Editing a helical minibinder against a DinB family protein

The starting design is an 89-residue minibinder with three helices, and it rests mainly its third helix against a DinB family protein from Paenibacillus. Every structure and binding outcome described here comes from computational prediction, not from measurement.

Target sequence: MQQTEALLEAWLKQRAILEKLLLPIPDHHAGFAPWDGAMTVSELAQHIGASADMFIRLAKTGEGQIGMPPTIECASMKEVRRIVQEWTAKTTEMFKTLTAEDLKTVYHSPFPNLDGPRSKLVRLVIDHEIHHKGQLFVYARMLGVQELPFPL

Starting binder sequence: HLREMLSLLAEARRAAEAILEKSRRGEGSKEEIREELIRAAISFLAEAKEIKRRSSSSSSSAEMDAFDAIITLIFFIFFDVFYLINRHQ

On the binder's third helix, Phe75 lies among target Phe55, Ile66, Phe111, Asn113, Leu114 and Leu124, while its neighbor Phe76 meets target Leu124, Asp127, His128 and His131. Binder Phe79 touches target His47, Ser51, Met54, Phe55, Ile66, Met68 and His128. Farther along, the contacts turn more polar. Binder Asp80 hydrogen-bonds to target His47 and His132, binder Tyr83 does so to target Thr71 and the backbone of Glu43, and binder Arg87 forms a salt bridge with that same glutamate.

The binder's second helix lays Ile38, Ala41, Ile42 and Leu45 against the target's stretch from Pro110 to Asn113. The first helix adds a hydrogen bond from Arg24 to the backbone of target Gly37. A script picks the edits, and each mutant is built from and compared with the reference, meaning the best design so far.

Is predicted binding up, down or flat after p.Phe75Tyr with p.Phe76Gln? The first ring sits in the target's largely hydrophobic patch around Phe55 and Leu114, the second against target Leu124, Asp127, His128 and His131. Down, by a lot, and the reference stays. The mutant has no reliable bound arrangement from which to read contacts. Burying a new hydroxyl and an amide may be costly, but the two effects cannot be separated.

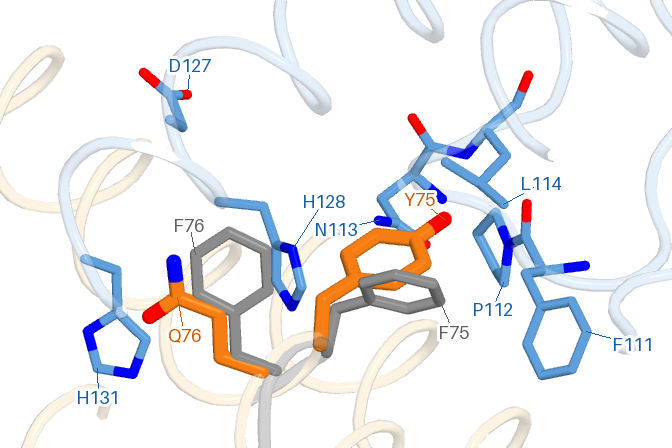
Binder edits p.Phe75Tyr and p.Phe76Gln are laid onto the reference pose near target Phe111, Asn113, Leu114, Asp127, His128 and His131, with old side chains gray, new ones orange and target residues blue. The close-ups each come from a single predicted structure, whose polar contacts are dashed; the text follows the consensus of the predictions, so the two can differ.

Would dropping p.Arg3Glu from the panel mean missing a better binder? Arg3, in the binder's first helix, has no lasting contact with the target. No, the mutant is predicted to bind about the same and is set aside. Glutamate makes no steady contact either, which probably explains why reversing the charge matters so little.

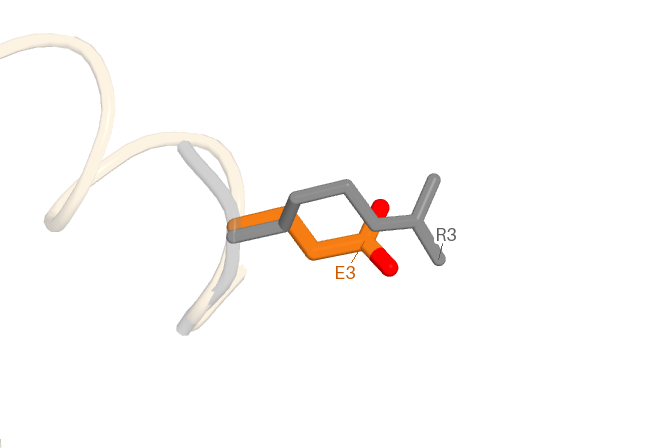
Binder edit p.Arg3Glu is shown with no target residue near enough to draw.

What about p.Leu20Phe with p.Ile38Lys: good or bad for binding? Binder Leu20, in the first helix, stays off the target, while Ile38 in the second leans on target Phe111. Bad; predicted binding drops, and neither edit is kept. Lys38 still leans on that ring and Phe20 gains no partner, so the contacts do not explain the decline.

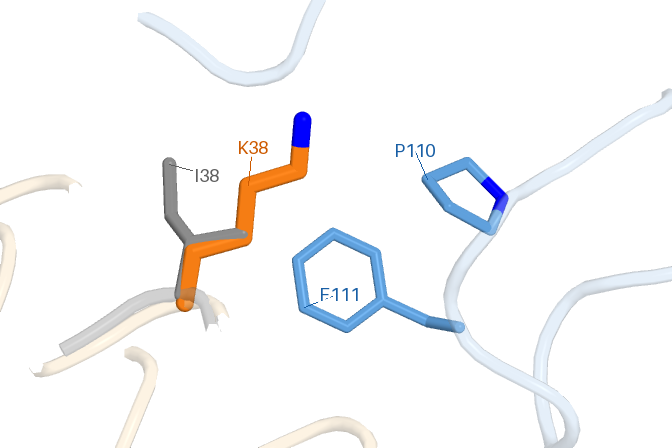
Binder edit p.Ile38Lys appears beside target Pro110 and Phe111.

Would p.Glu17Asp leave the binder holding the target any differently from the reference? Glu17 sits in the binder's first helix without a steady target partner. Yes, it is predicted to bind more strongly, and this mutant becomes the reference. Asp17 has no partner either, and binder Phe75 loses its contact with target Ile66. Neither observation explains the gain, though the shorter acidic side chain might subtly change how the helices settle.

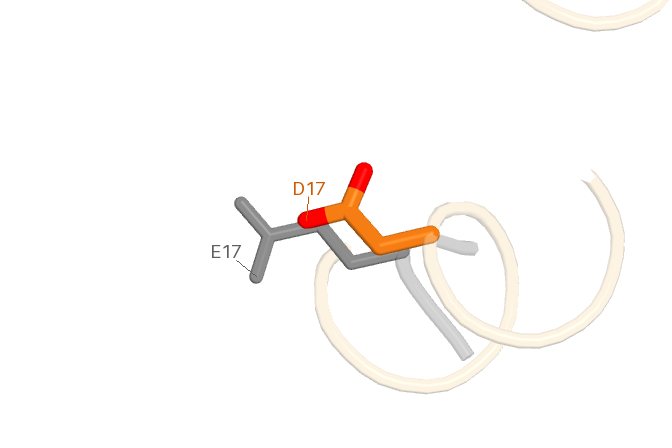
Binder edit p.Glu17Asp has no target residue within drawing range.

Up, down or flat: where does binding go after p.Ile70Val? Ile70 belongs to the binder's third helix but does not engage the target. Flat, in the prediction, so isoleucine stays. Valine is one carbon smaller and likewise makes no lasting contact, so the trim seems to take nothing from the interface.

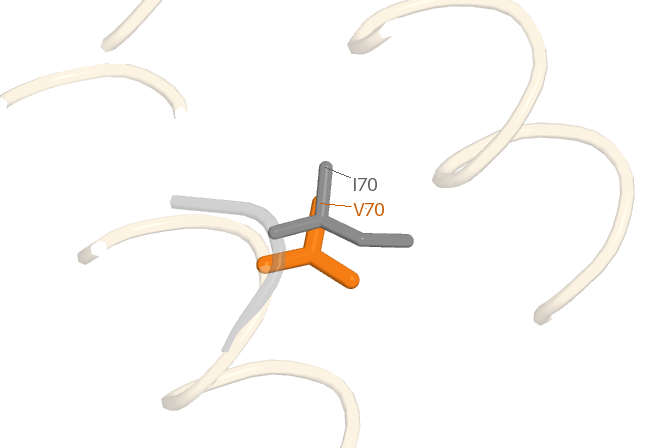
Binder edit p.Ile70Val is drawn without any nearby target residue.

Would skipping p.Ala46Leu with p.Phe75Asn mean overlooking a better binder? Ala46 in the binder's second helix only grazes target Pro112, whereas binder Phe75 nestles against target Phe55, Phe111, Asn113, Leu114 and Leu124. No, predicted binding falls steeply, and the pair is dropped. The mutant cannot be placed on the target with confidence. A small polar asparagine is probably a poor filler for this greasy patch, although the bulkier leucine may contribute.

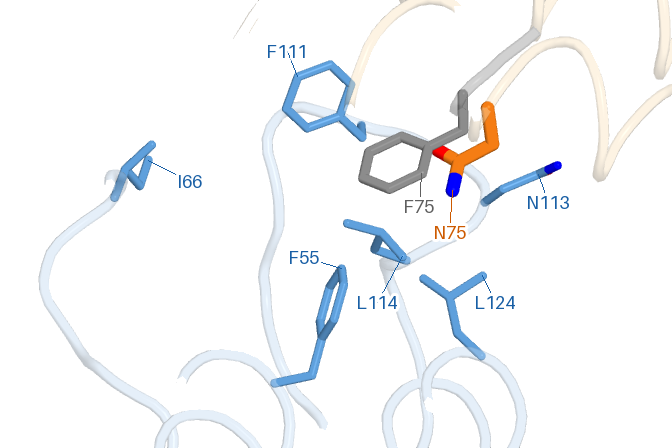
Binder edit p.Phe75Asn is shown among target Phe55, Ile66, Phe111, Asn113, Leu114 and Leu124.

Is p.Glu31Asp a good idea or a bad one for binding? Glu31, in the binder's second helix, has no regular contact with the target. Neither, really. Predicted binding holds steady, and the reference is unchanged. Asp31 also stays clear of the interface. The same swap helps at binder position 17, so its effect apparently depends on the surroundings.

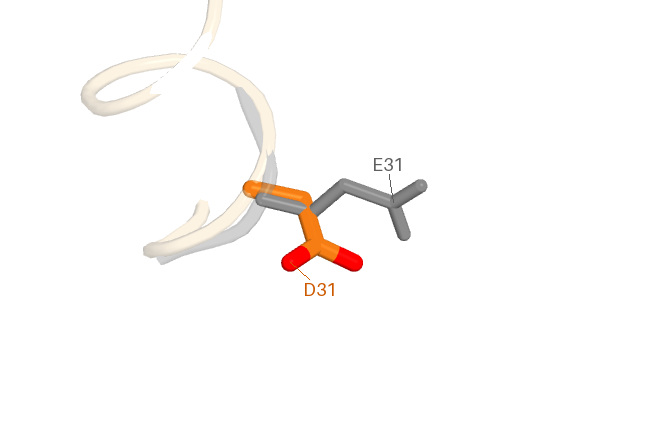
Binder edit p.Glu31Asp appears with no target residue close enough to include.

Would p.Ser43Ala change how well the binder holds on? Ser43 lies in its second helix and makes no persistent target contact. No, modelled binding is essentially no different, and serine remains. Alanine forms no contact either. It generally favors helices more than serine does, but any such benefit does not show here.

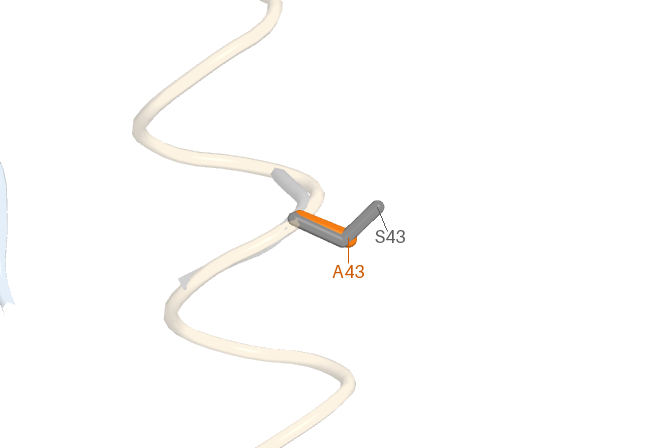
Binder edit p.Ser43Ala is pictured with the target out of range.

Does binding go up, go down or stay flat with p.Phe75Ala and p.Tyr83Ala? On the binder's third helix, Phe75 fills the target patch around Phe55 and Leu114. Binder Tyr83 rests against target Met39, Glu43, His47 and Met68, with hydrogen bonds to the Glu43 backbone and Thr71. Sharply down, by prediction, and both edits are discarded. No trustworthy pose emerges. Cutting two rings back to methyl groups likely removes much of the buried surface, though the share due to each is unknown.

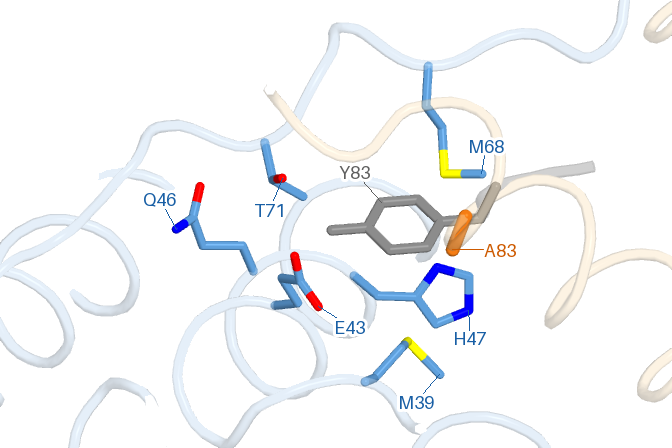
Binder edit p.Tyr83Ala is shown with target Met39, Glu43, Gln46, His47, Met68 and Thr71.

If p.Phe76Lys were left off the panel, would a better binder be lost? The original ring, on the third helix, presses against target Leu124, Asp127, His128 and His131. No, computed binding is far weaker, so phenylalanine stays. The mutant finds no dependable placement. Lysine might look like a partner for target Asp127, but this lone edit suggests that a flexible, charged chain cannot stand in for the broad nonpolar ring.

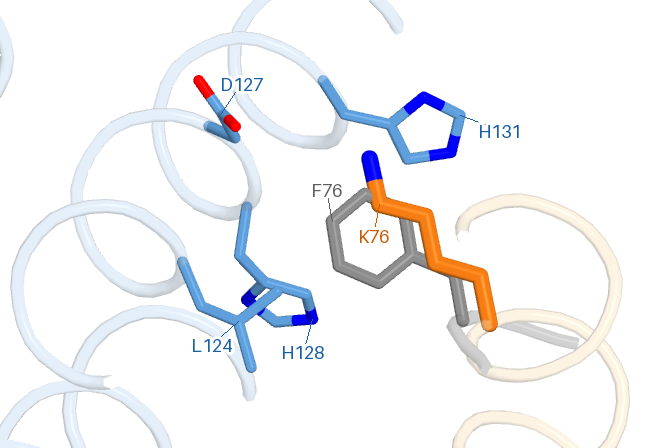
Binder edit p.Phe76Lys appears with target Leu124, Asp127, His128 and His131.

Good move or bad for binding: p.Ile42Ala with p.Ile71Asn? Ile42 in the binder's second helix sits against target Pro110 and Phe111, and Ile71 in its third just brushes target Asn113. Bad; predicted affinity falls, and the pair is not kept. Ala42 only skims its two partners, Asn71 has no steady contact, and binder Phe82 loses a contact it makes with target Ile66 in the reference. Reduced hydrophobic packing is a plausible cause, and either edit could be responsible.

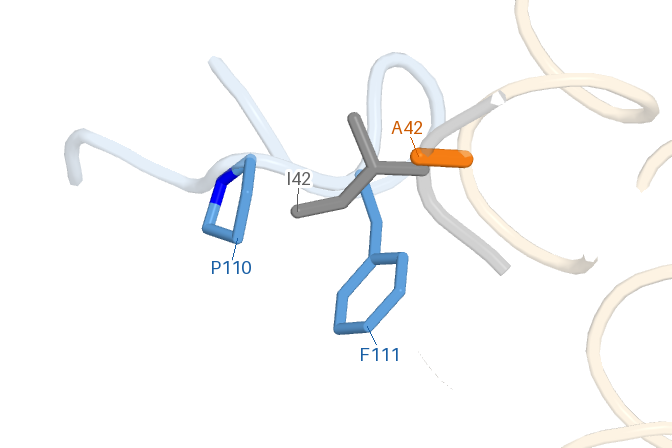
Binder edit p.Ile42Ala is drawn next to target Pro110 and Phe111.

Would p.Leu9Lys with p.Lys49Glu make binding any different from the reference? Leu9 in the binder's first helix has no stable target contact, while Lys49 in its second lies against target Pro112. Yes, binding is predicted to be stronger, and both edits join p.Glu17Asp in the new reference. Lys9 stays off the target, and Glu49 lightly touches target Pro112 and Asn113. These contacts offer no clear explanation. A more favorable spread of charge is possible, but neither edit can be credited alone.

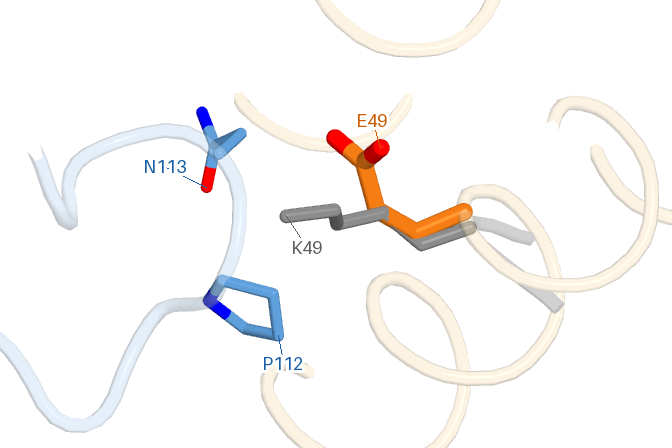
Binder edit p.Lys49Glu is shown beside target Pro112 and Asn113.

Up, down or flat for binding after p.Val81Thr? Val81 is on the binder's third helix, with no regular target partner. Flat, according to the prediction, and valine is retained. Threonine, similar in shape but polar, gains no partner. Neighboring binder Asp80 picks up a hydrogen bond to target His128, a reminder that an extra modelled bond need not improve a design.

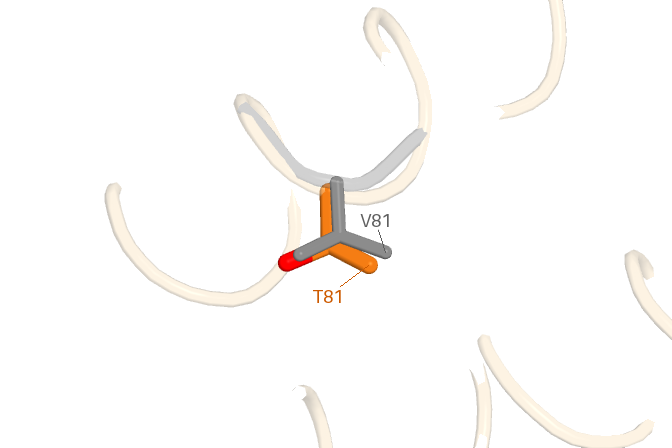
Binder edit p.Val81Thr has no target residue near enough to show.

Would passing over p.Ser61Ala mean missing an improvement? Ser61, early in the binder's third helix, does not hold on to any target residue. No, expected binding is about the same, and the edit is left behind. Alanine is equally uninvolved, so the hydroxyl appears to matter little to the interface.

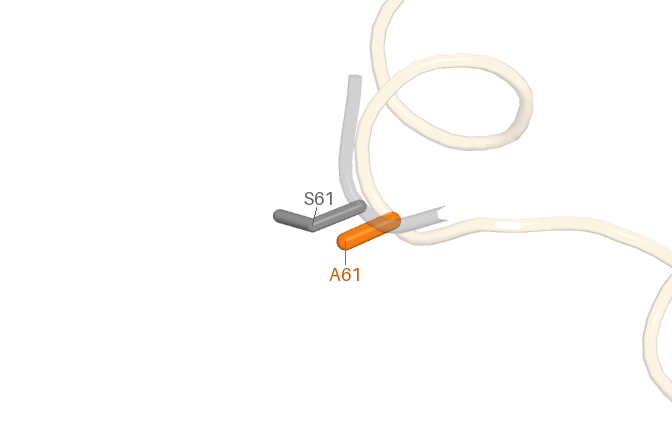
Binder edit p.Ser61Ala is shown with no target residue in drawing distance.

How about p.Ala46Glu: good idea or bad? Ala46, on the binder's second helix, makes only glancing contact with target Pro112. Neither; predicted binding holds level, and alanine stays. Glu46 rests more fully against the proline, probably through the nonpolar stem of its side chain, but the added contact brings no clear benefit.

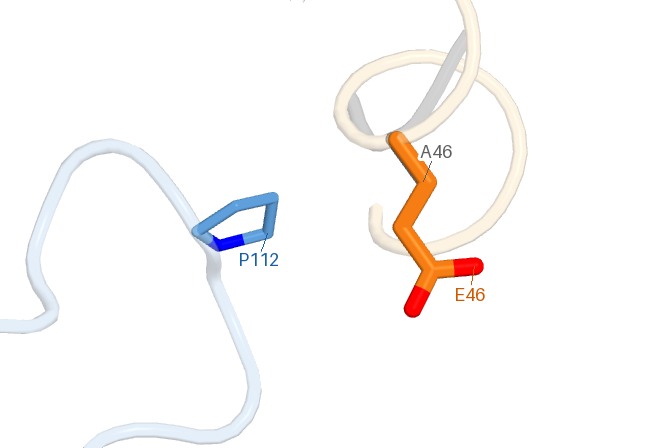
Binder edit p.Ala46Glu appears alongside target Pro112.

Would p.Ile38Lys on its own shift binding from that of the reference? Ile38, in the binder's second helix, leans on target Phe111. No, the prediction is essentially the same, and the edit is not adopted. Lysine keeps the contact, presumably using its hydrocarbon chain. This points toward p.Leu20Phe as the trouble in the earlier pair, although the reference has changed in between.

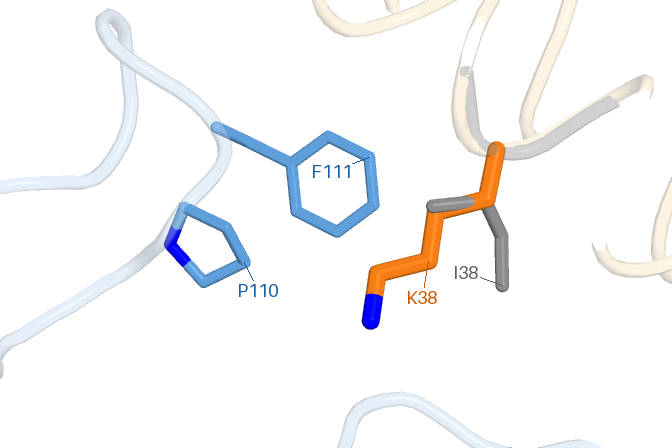
Binder edit p.Ile38Lys is pictured with target Pro110 and Phe111.

Is binding up, down or flat after p.Glu4Arg with p.Ser23His? Both original residues are in the binder's first helix, and neither has a lasting target contact. Flat, as computed, so the reference stands. The arginine and histidine find no steady partners, which likely explains why the changes in charge and size are tolerated.

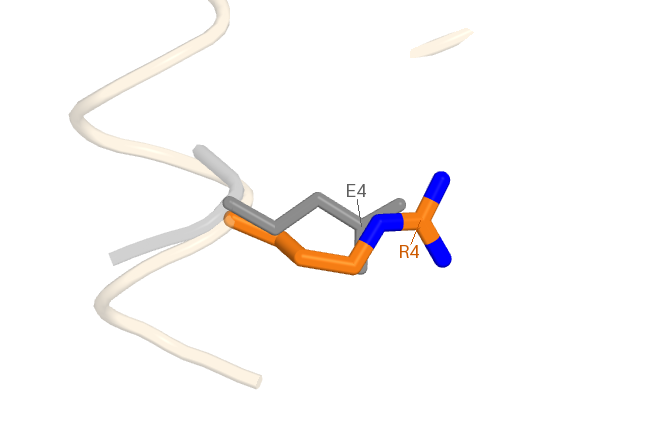
Binder edit p.Glu4Arg is drawn with no target residue close by.

Would leaving out p.Glu49Met cost the panel a better binder? Glu49, on the binder's second helix, just skims target Pro112 and Asn113. No, it is predicted to bind about equally well, and glutamate stays. Methionine settles against target Pro112, as the original lysine does, so closer packing on this proline seems to earn little.

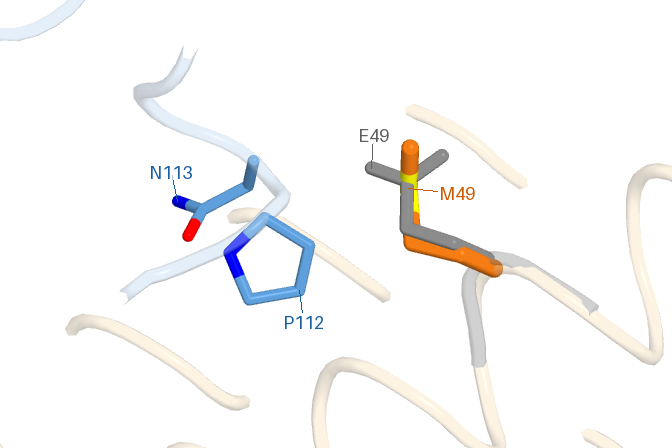
Binder edit p.Glu49Met is shown near target Pro112 and Asn113.

The best design overall carries p.Leu9Lys, p.Glu17Asp and p.Lys49Glu. It is predicted to bind far better than the start, and its interface is modelled with confidence.

Final binder sequence: HLREMLSLKAEARRAADAILEKSRRGEGSKEEIREELIRAAISFLAEAEEIKRRSSSSSSSAEMDAFDAIITLIFFIFFDVFYLINRHQ

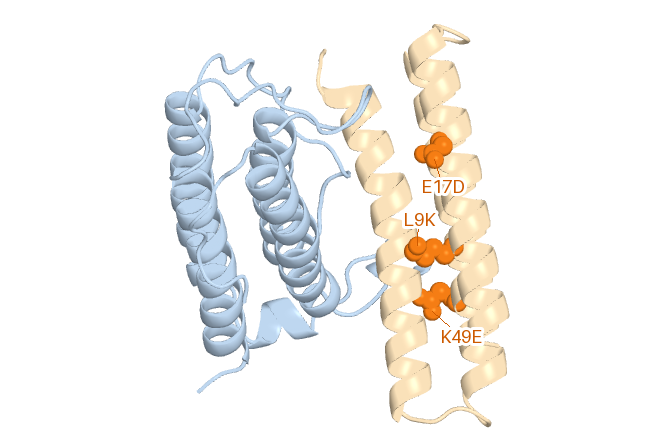
The whole final complex shows the target in pale blue and the binder in pale orange, with side chains that differ from the start as orange spheres.

The predictions favor a binder that offers this target an aromatic helix face: Phe75 for the patch around target Phe55 and Leu114, Phe76 beside target Leu124 and His128, and Tyr83 for packing and hydrogen bonds near target Glu43 and Thr71. The evidence is cleanest for binder Phe76, where lysine alone causes a large predicted loss. Every mutant lacking Phe75 also fares far worse, but each has a second edit, and Tyr83 is only changed together with Phe75. Binder Phe79, Phe82 and Leu84 add nonpolar packing, Asp80 bonds to target histidines, and Arg87 pairs with target Glu43, though no edit tests these roles.

On the binder's second helix, the predictions favor nonpolar cover for target Pro110 to Pro112, supplied by Ile38, Ala41, Ile42 and Leu45. Position 38 tolerates lysine, bulk at 42 may matter, and extra packing from 46 or 49 brings no clear gain. Binder Asp17 and the Lys9 and Glu49 pair are worth keeping, even though direct contacts do not explain their advantage. What the predictions most consistently disfavor is making the central aromatic residues small, polar or charged.